# Side-chain swaps in an antibody Fv against a Gemella pathogenicity island protein

The starting design is an antibody Fv modelled against a pathogenicity island protein from Gemella, possibly a single domain of it. All structures and effects on binding here are computed predictions, not measurements.

Target sequence: MNIDKIKLDLVKLIKRKKNVTLVDIENYFNEIGFNYNGNYTICGYNENIIIWDNWNETASDIIQELLESELIDMKPTDEILYYKRKKILLLPVYKRYKPYEQWLPVEFN

Starting design: VH: QVQLQQWGAGLLKPSETLSLTCAVYGGSISGHIWSWIRQPPGKGLEWIGEIDPSGITNYNPSLKSRVTMSVDTSKNQFSLKVSSVTAADTAVYFCARIDINPNDGEVWGKGTTVTVSS VL: QSVLTQPPSASGTPGQRVSISCSGSSSLSDRDYVWWYQQLPGTAPKLLIFDDDKRPSGVPDRFSGSKSGTSASLAISGLRSEDEADYYCAAWDPSLDADVFGTGTKVTVL

In silico complex, binder last:
Amino acid sequence: MNIDKIKLDLVKLIKRKKNVTLVDIENYFNEIGFNYNGNYTICGYNENIIIWDNWNETASDIIQELLESELIDMKPTDEILYYKRKKILLLPVYKRYKPYEQWLPVEFN
Amino acid sequence: QVQLQQWGAGLLKPSETLSLTCAVYGGSISGHIWSWIRQPPGKGLEWIGEIDPSGITNYNPSLKSRVTMSVDTSKNQFSLKVSSVTAADTAVYFCARIDINPNDGEVWGKGTTVTVSS
Amino acid sequence: QSVLTQPPSASGTPGQRVSISCSGSSSLSDRDYVWWYQQLPGTAPKLLIFDDDKRPSGVPDRFSGSKSGTSASLAISGLRSEDEADYYCAAWDPSLDADVFGTGTKVTVL
Repeated sequence: MNIDKIKLDLVKLIKRKKNVTLVDIENYFNEIGFNYNGNYTICGYNENIIIWDNWNETASDIIQELLESELIDMKPTDEILYYKRKKILLLPVYKRYKPYEQWLPVEFN
Repeated sequence: QVQLQQWGAGLLKPSETLSLTCAVYGGSISGHIWSWIRQPPGKGLEWIGEIDPSGITNYNPSLKSRVTMSVDTSKNQFSLKVSSVTAADTAVYFCARIDINPNDGEVWGKGTTVTVSS
Repeated sequence: QSVLTQPPSASGTPGQRVSISCSGSSSLSDRDYVWWYQQLPGTAPKLLIFDDDKRPSGVPDRFSGSKSGTSASLAISGLRSEDEADYYCAAWDPSLDADVFGTGTKVTVL
């Protein structure tokens, strides 16, 4: 398990494939035997905007560091991508601010 | 703006080690992924490998056993070694920044001709 | 061994449209981006198209890319004598963890 190798591989995956979602990243983690499971929730700009859930700190930090270094970007996407990849969050999809938790589906590029 | 200058020995005997260096001008080696590509005479392009600033590499599986890449951030340079060369390693070798955000294009060196004698 | 297959040559007269195909089922799924390079004689390759159909700054809009399924295409409209060059497609092959270049196409301007 080499975190720097994982980061390079993720940058290549994200830059070379279309519509890369968190499910695609989990599939890569599974292929290499990297345990991403945990109890961290990945949030947007406030606690009611839920991007993803059930990751551990290491997996979450990898994505955060890639975003902070600007090697990858994250943007809102259509939840149908997650339905097609057969994994979703069971929360209302974010359309506008609400005072309860909503899921903001994202993709990377 | 960013420019690559490359150098290394151009004539080798079989079994020697090819060693090439690429220096980065007008930008930093940090924050980018750096590549080597070669082109045998009259043939197409072959990707050799890439290296990031931390020294992590991906190599073409067909060459992996003979290839080593390295980065020297203090000199703003990255390097390629190919061990145990044969005539099949005769090619023009290019260094490049294969840009992860290519709106401004990629940056390539001018190439170094390497000939392996028989 | 992934291979992106291109026709070995293509030609046209000035002002015509020339298209170059690129195919490879193991390297080009519907989710894989393709990019294209131009290589003028005696020079390093230059990126023409990235992400199937996007042009870097400075590349004329007479160069266009498209992708459908496992097949990609580069088109040169308004062909000019300076377009006489070799053209390569490229993609990333995740099974090899490697970039792969196409076999190359020589474009001749008649």

Numbering runs sequentially along each chain rather than by an antibody scheme.

The Fv sits on a lysine-rich target helix and the loop after it. Heavy-chain I33 and I56 rest on target L8, while light-chain Y33, W35 and W92 gather around target R16. Heavy-chain E50 and light-chain D99 form salt bridges with target K12, and light-chain D32 and D52 pair with target K17 and K18, respectively. Each round modifies the template, meaning the best design so far.

## Round 1

Heavy-chain I56Y replaces a CDR-H2 isoleucine that lies against target D4, K5 and L8. With this swap, the Fv is predicted to bind more loosely.

The tyrosine keeps only target K5. Heavy-chain I33 loses target L8 and heavy-chain N58 loses its hydrogen bond to target K5, although heavy-chain D52 now reaches L8. The ring probably fits this stretch of helix less well.

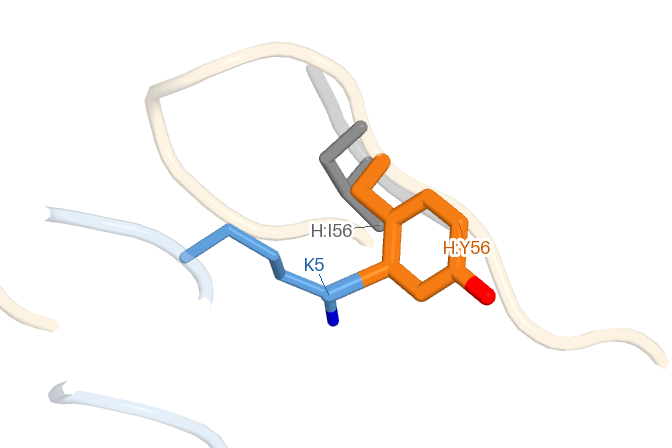
Heavy-chain I56Y beside target K5, with the old binder overlaid on the new pose, the old side chain gray, the new one orange and target residues blue. Here and below, any dashes link polar atoms that lie close in one sampled model; some don't hold up in repeat predictions, and the text doesn't count them.

## Round 2

Light-chain W92F and D93G alter CDR-L3, where W92 contacts target K12, L13 and R16, and D93 has no stable partner. The predicted grip loosens sharply.

No reliable pose emerges. A smaller ring may cover the helix poorly, or glycine may make the loop too flexible.

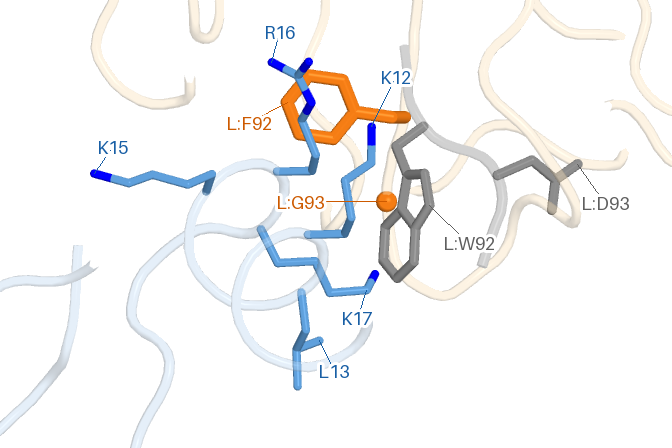
Light-chain W92F and D93G, overlaid on the earlier pose near target K12, L13 and R16.

## Round 3

Heavy-chain D99A and I100L change CDR-H3. D99 makes no lasting target contact, and I100 leans on target K15. Given these swaps, computed binding rises, and the variant becomes the template.

The leucine keeps K15 and also reaches target L71, while the alanine has no steady partner. Leucine's shape may suit this surface better, or removing an unpaired charge may help, but the effects are not separated.

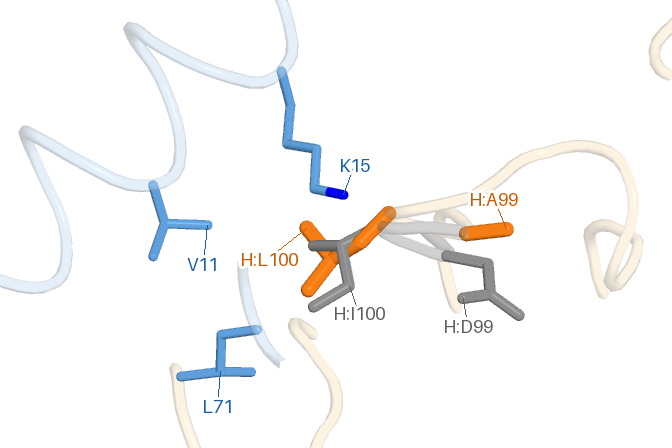
Heavy-chain D99A and I100L with target V11, K15 and L71.

## Round 4

Light-chain D97N neutralizes a CDR-L3 aspartate that pairs with target K5 but also lies near target D9. Relative to the template, the swap raises predicted affinity and is carried forward.

The asparagine gives up the salt bridge and hydrogen-bonds to D9. Relieving the repulsion between acids appears to be worth more than the lost pairing.

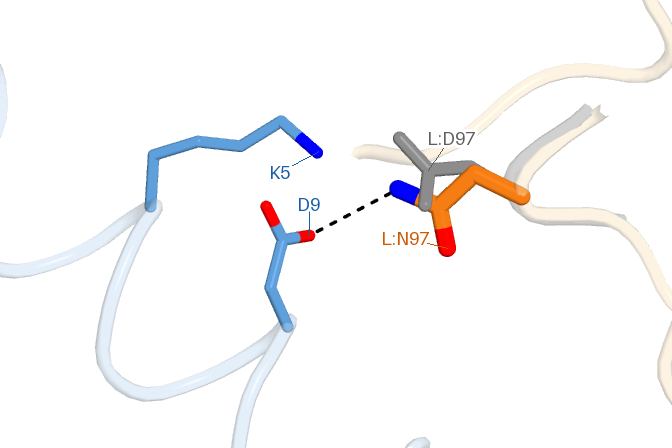
Light-chain D97N with target K5 and D9.

## Round 5

Heavy-chain A99W puts a large ring where alanine only grazes target R16. The swap is predicted to weaken binding.

The tryptophan lies against R16 and makes a backbone hydrogen bond with it, and light-chain D99 gains a salt bridge to the same arginine. These gains do not explain the decline, though the bulk might strain CDR-H3.

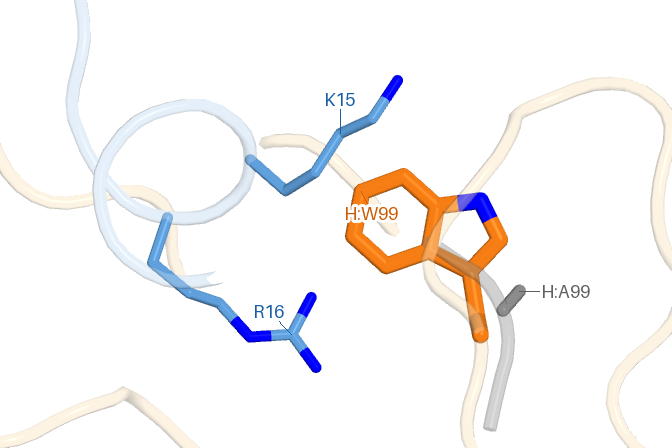
Heavy-chain A99W with target K15 and R16.

## Round 6

Heavy-chain A99V and light-chain P94D replace residues that brush target R16 and K17, respectively. With both in place, the Fv is expected to bind far more loosely.

The complex cannot be modelled with confidence. A branched valine may crowd CDR-H3, or aspartate may suit CDR-L3 poorly.

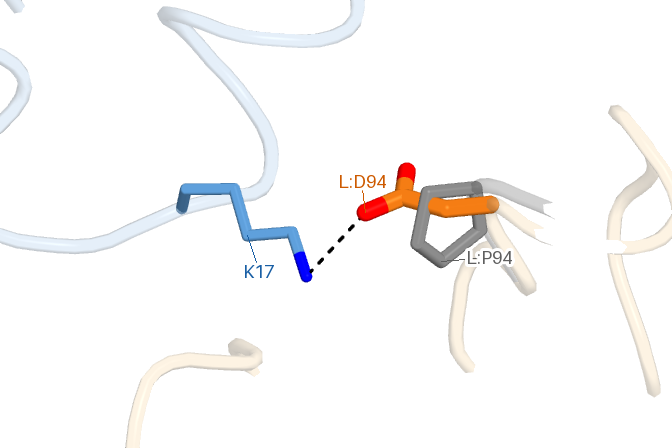
Light-chain P94D beside target K17.

## Round 7

Heavy-chain S54N changes a CDR-H2 serine that skims target D4, and light-chain D99R reverses a CDR-L3 charge paired with target K12. The modelled grip loosens greatly.

The Fv shifts, leaving the arginine without a stable partner and the asparagine in faint contact with target D4, K5 and L8. Heavy-chain E50 loses target K12, and heavy-chain I33 loses L8. Placing a positive charge by K12 is the likelier cause, though it is not tested alone.

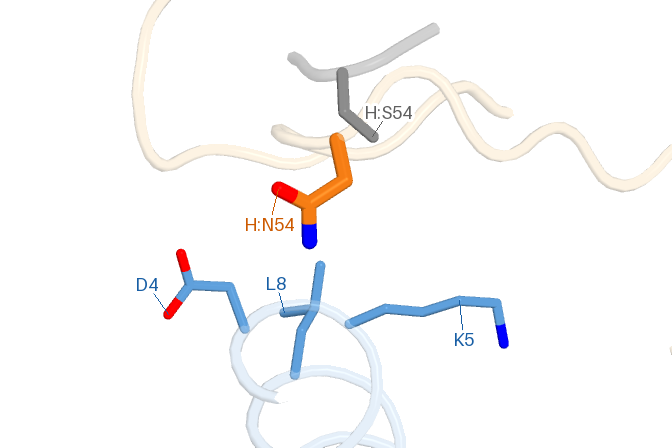
Heavy-chain S54N near target D4, K5 and L8, with the old binder overlaid on the new pose.

## Round 8

Heavy-chain L100I restores isoleucine against target K15, while light-chain D52N neutralizes the CDR-L2 partner of target K18. Predicted binding drops steeply.

There is no dependable pose to inspect. Since the starting design docks with this isoleucine, losing the charge opposite K18 plausibly contributes.

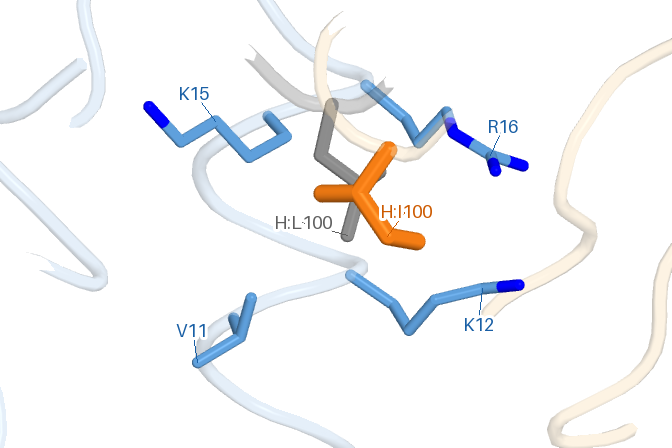
Heavy-chain L100I with target V11, K12, K15 and R16.

## Round 9

Heavy-chain I33T, in CDR-H1, comes with heavy-chain L100I. The old residues rest on target L8 and K15, respectively. Against the template, the pair lowers computed affinity by a wide margin.

The threonine hardly reaches L8. The isoleucine contacts target K12 and K15, while heavy-chain E50 stops packing against K12. A smaller, polar residue probably covers L8 poorly, though either swap could contribute.

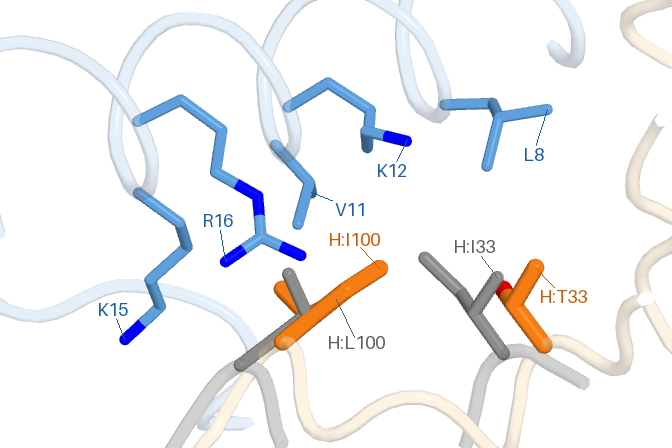
Heavy-chain I33T and L100I with target L8, K12 and K15.

## Round 10

Heavy-chain N58F replaces a CDR-H2 residue hydrogen-bonded to target K5, and light-chain D32G replaces the CDR-L1 acid paired with target K17. Together they greatly weaken predicted binding.

The variant's placement is uncertain. Neither new residue can reproduce the old polar interaction, which may account for the loss.

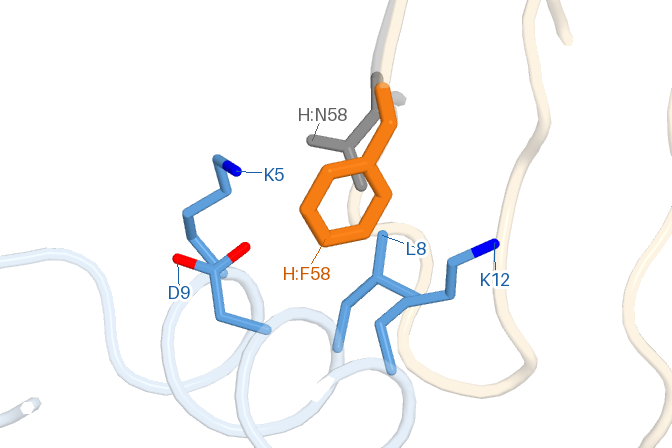
Heavy-chain N58F, overlaid on the earlier pose near target K5, L8, D9 and K12.

## Round 11

Light-chain D52R and D99N replace the acids facing target K18 and K12, respectively. Once they are swapped, the Fv is predicted to bind much more loosely.

No trustworthy pose results. Arginine would be expected to repel K18, and asparagine cannot balance the charge of K12.

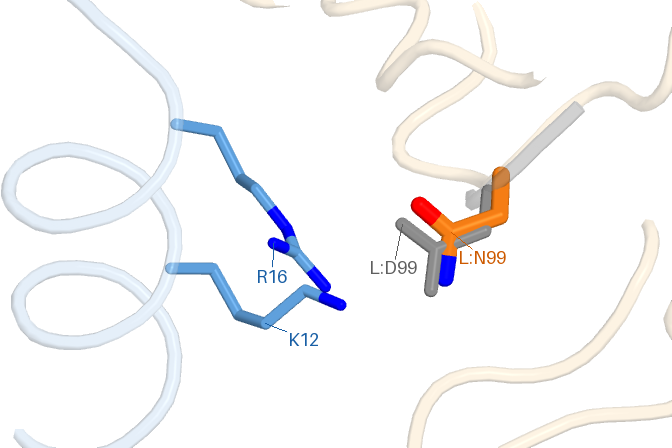
Light-chain D99N, overlaid on the earlier pose near target K12 and R16.

## Round 12

Heavy-chain L100I, at the contact with target K15, is paired with light-chain A98Y, at a CDR-L3 position with no regular target partner. The computed grip slackens markedly.

The isoleucine still meets K15, and the tyrosine finds no steady contact. Light-chain P94 gains packing on target K17, and light-chain D99 gains a salt bridge to target R16. The contacts leave this result unexplained.

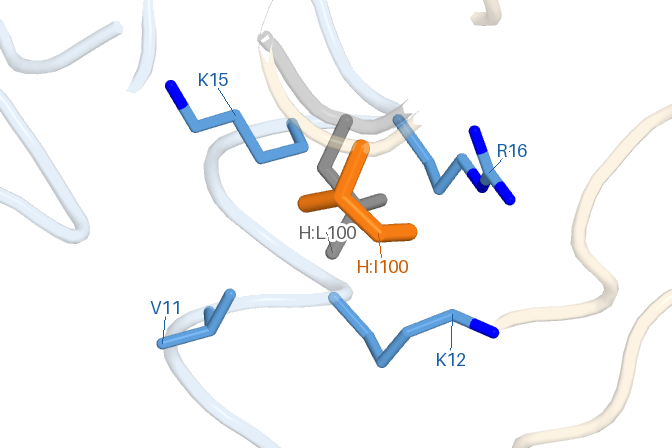
Heavy-chain L100I beside target V11, K12, K15 and R16.

## Round 13

Light-chain P94E and N97K add opposite charges to CDR-L3, where P94 grazes target K17 and N97 hydrogen-bonds to target D9. Predicted binding rises, and both swaps enter the template.

The glutamate lies along K17 and forms a salt bridge with it. The lysine rests against D9 and pairs with target E31, perhaps offsetting the new glutamate's closeness to that acid. Light-chain D32 and W92 also close in on target K17, and heavy-chain A99 gains a backbone hydrogen bond to target R16. Better charge matching is the likely reason, with credit going to the pair.

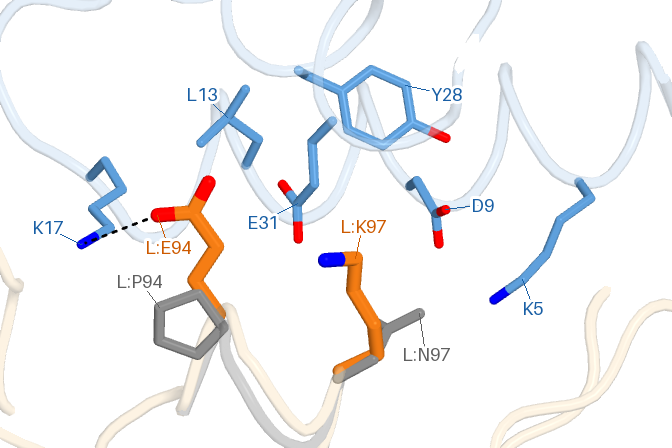
Light-chain P94E and N97K with target D9, K17 and E31.

## Round 14

Heavy-chain L100K changes the residue on target K15. Light-chain Y33E replaces a CDR-L1 tyrosine that spans target R16, K17 and K18 and shares a backbone hydrogen bond with R16. Compared with the template, predicted affinity is far lower.

The model settles on no convincing pose. Lysine may be repelled by K15, and glutamate, despite its complementary charge, lacks the ring's broad packing surface.

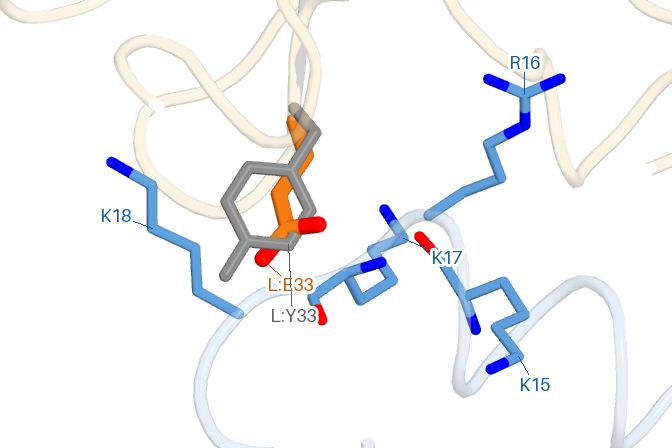
Light-chain Y33E with target K15, R16, K17 and K18.

## Round 15

Light-chain D52N and D99N turn the acids paired with target K18 and K12 into amides of similar size. The swaps severely weaken modelled binding.

The pose is unresolved. Because shape changes so little, charge probably matters at one or both positions.

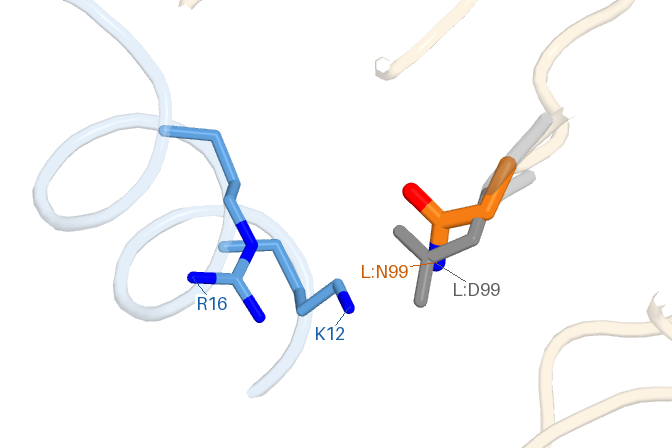
Light-chain D99N, superimposed on the earlier pose beside target K12 and R16.

## What the predictions favor

The best design is the round 13 template, which differs from the start by heavy-chain D99A and I100L and light-chain P94E and D97K. It is predicted to bind far better than the start, and its interface is modelled with confidence.

Final design: VH: QVQLQQWGAGLLKPSETLSLTCAVYGGSISGHIWSWIRQPPGKGLEWIGEIDPSGITNYNPSLKSRVTMSVDTSKNQFSLKVSSVTAADTAVYFCARIALNPNDGEVWGKGTTVTVSS VL: QSVLTQPPSASGTPGQRVSISCSGSSSLSDRDYVWWYQQLPGTAPKLLIFDDDKRPSGVPDRFSGSKSGTSASLAISGLRSEDEADYYCAAWDESLKADVFGTGTKVTVL

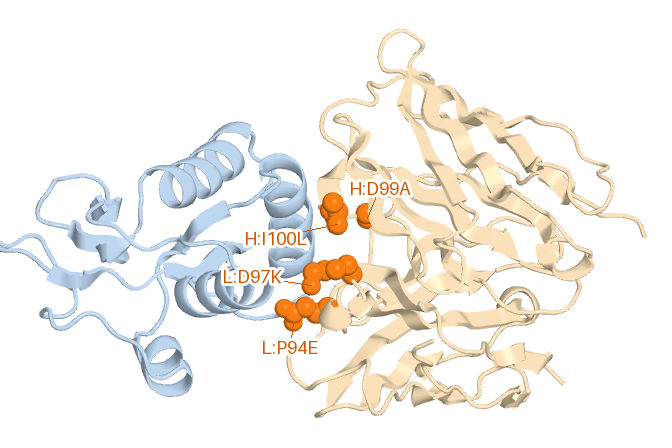
The whole final complex, with the target pale blue, the binder pale orange and side chains that differ from the start as orange spheres.

The predictions favor acids placed opposite the target's lysines: heavy-chain E50 and light-chain D99 for K12, light-chain D32 and E94 for K17, and light-chain D52 for K18. The match has to be local, however. Light-chain position 97 lies near target D9 and E31, and it fares better as asparagine, or as lysine alongside light-chain E94.

Packing appears to supply much of the rest. The favored design keeps aliphatic heavy-chain I33 and I56 on target L8, heavy-chain L100 on target K15, and aromatic light-chain Y33, W35 and W92 around target R16. It also keeps a small residue at heavy-chain position 99 and a hydrogen bond from heavy-chain N58 to target K5.

The predictions argue against large rings at heavy-chain positions 56 and 99, even where they add contacts. Neutralizing or reversing the acids at target K12 and K18, and shrinking light-chain Y33 or W92, also look unfavorable, though that evidence comes only from paired swaps.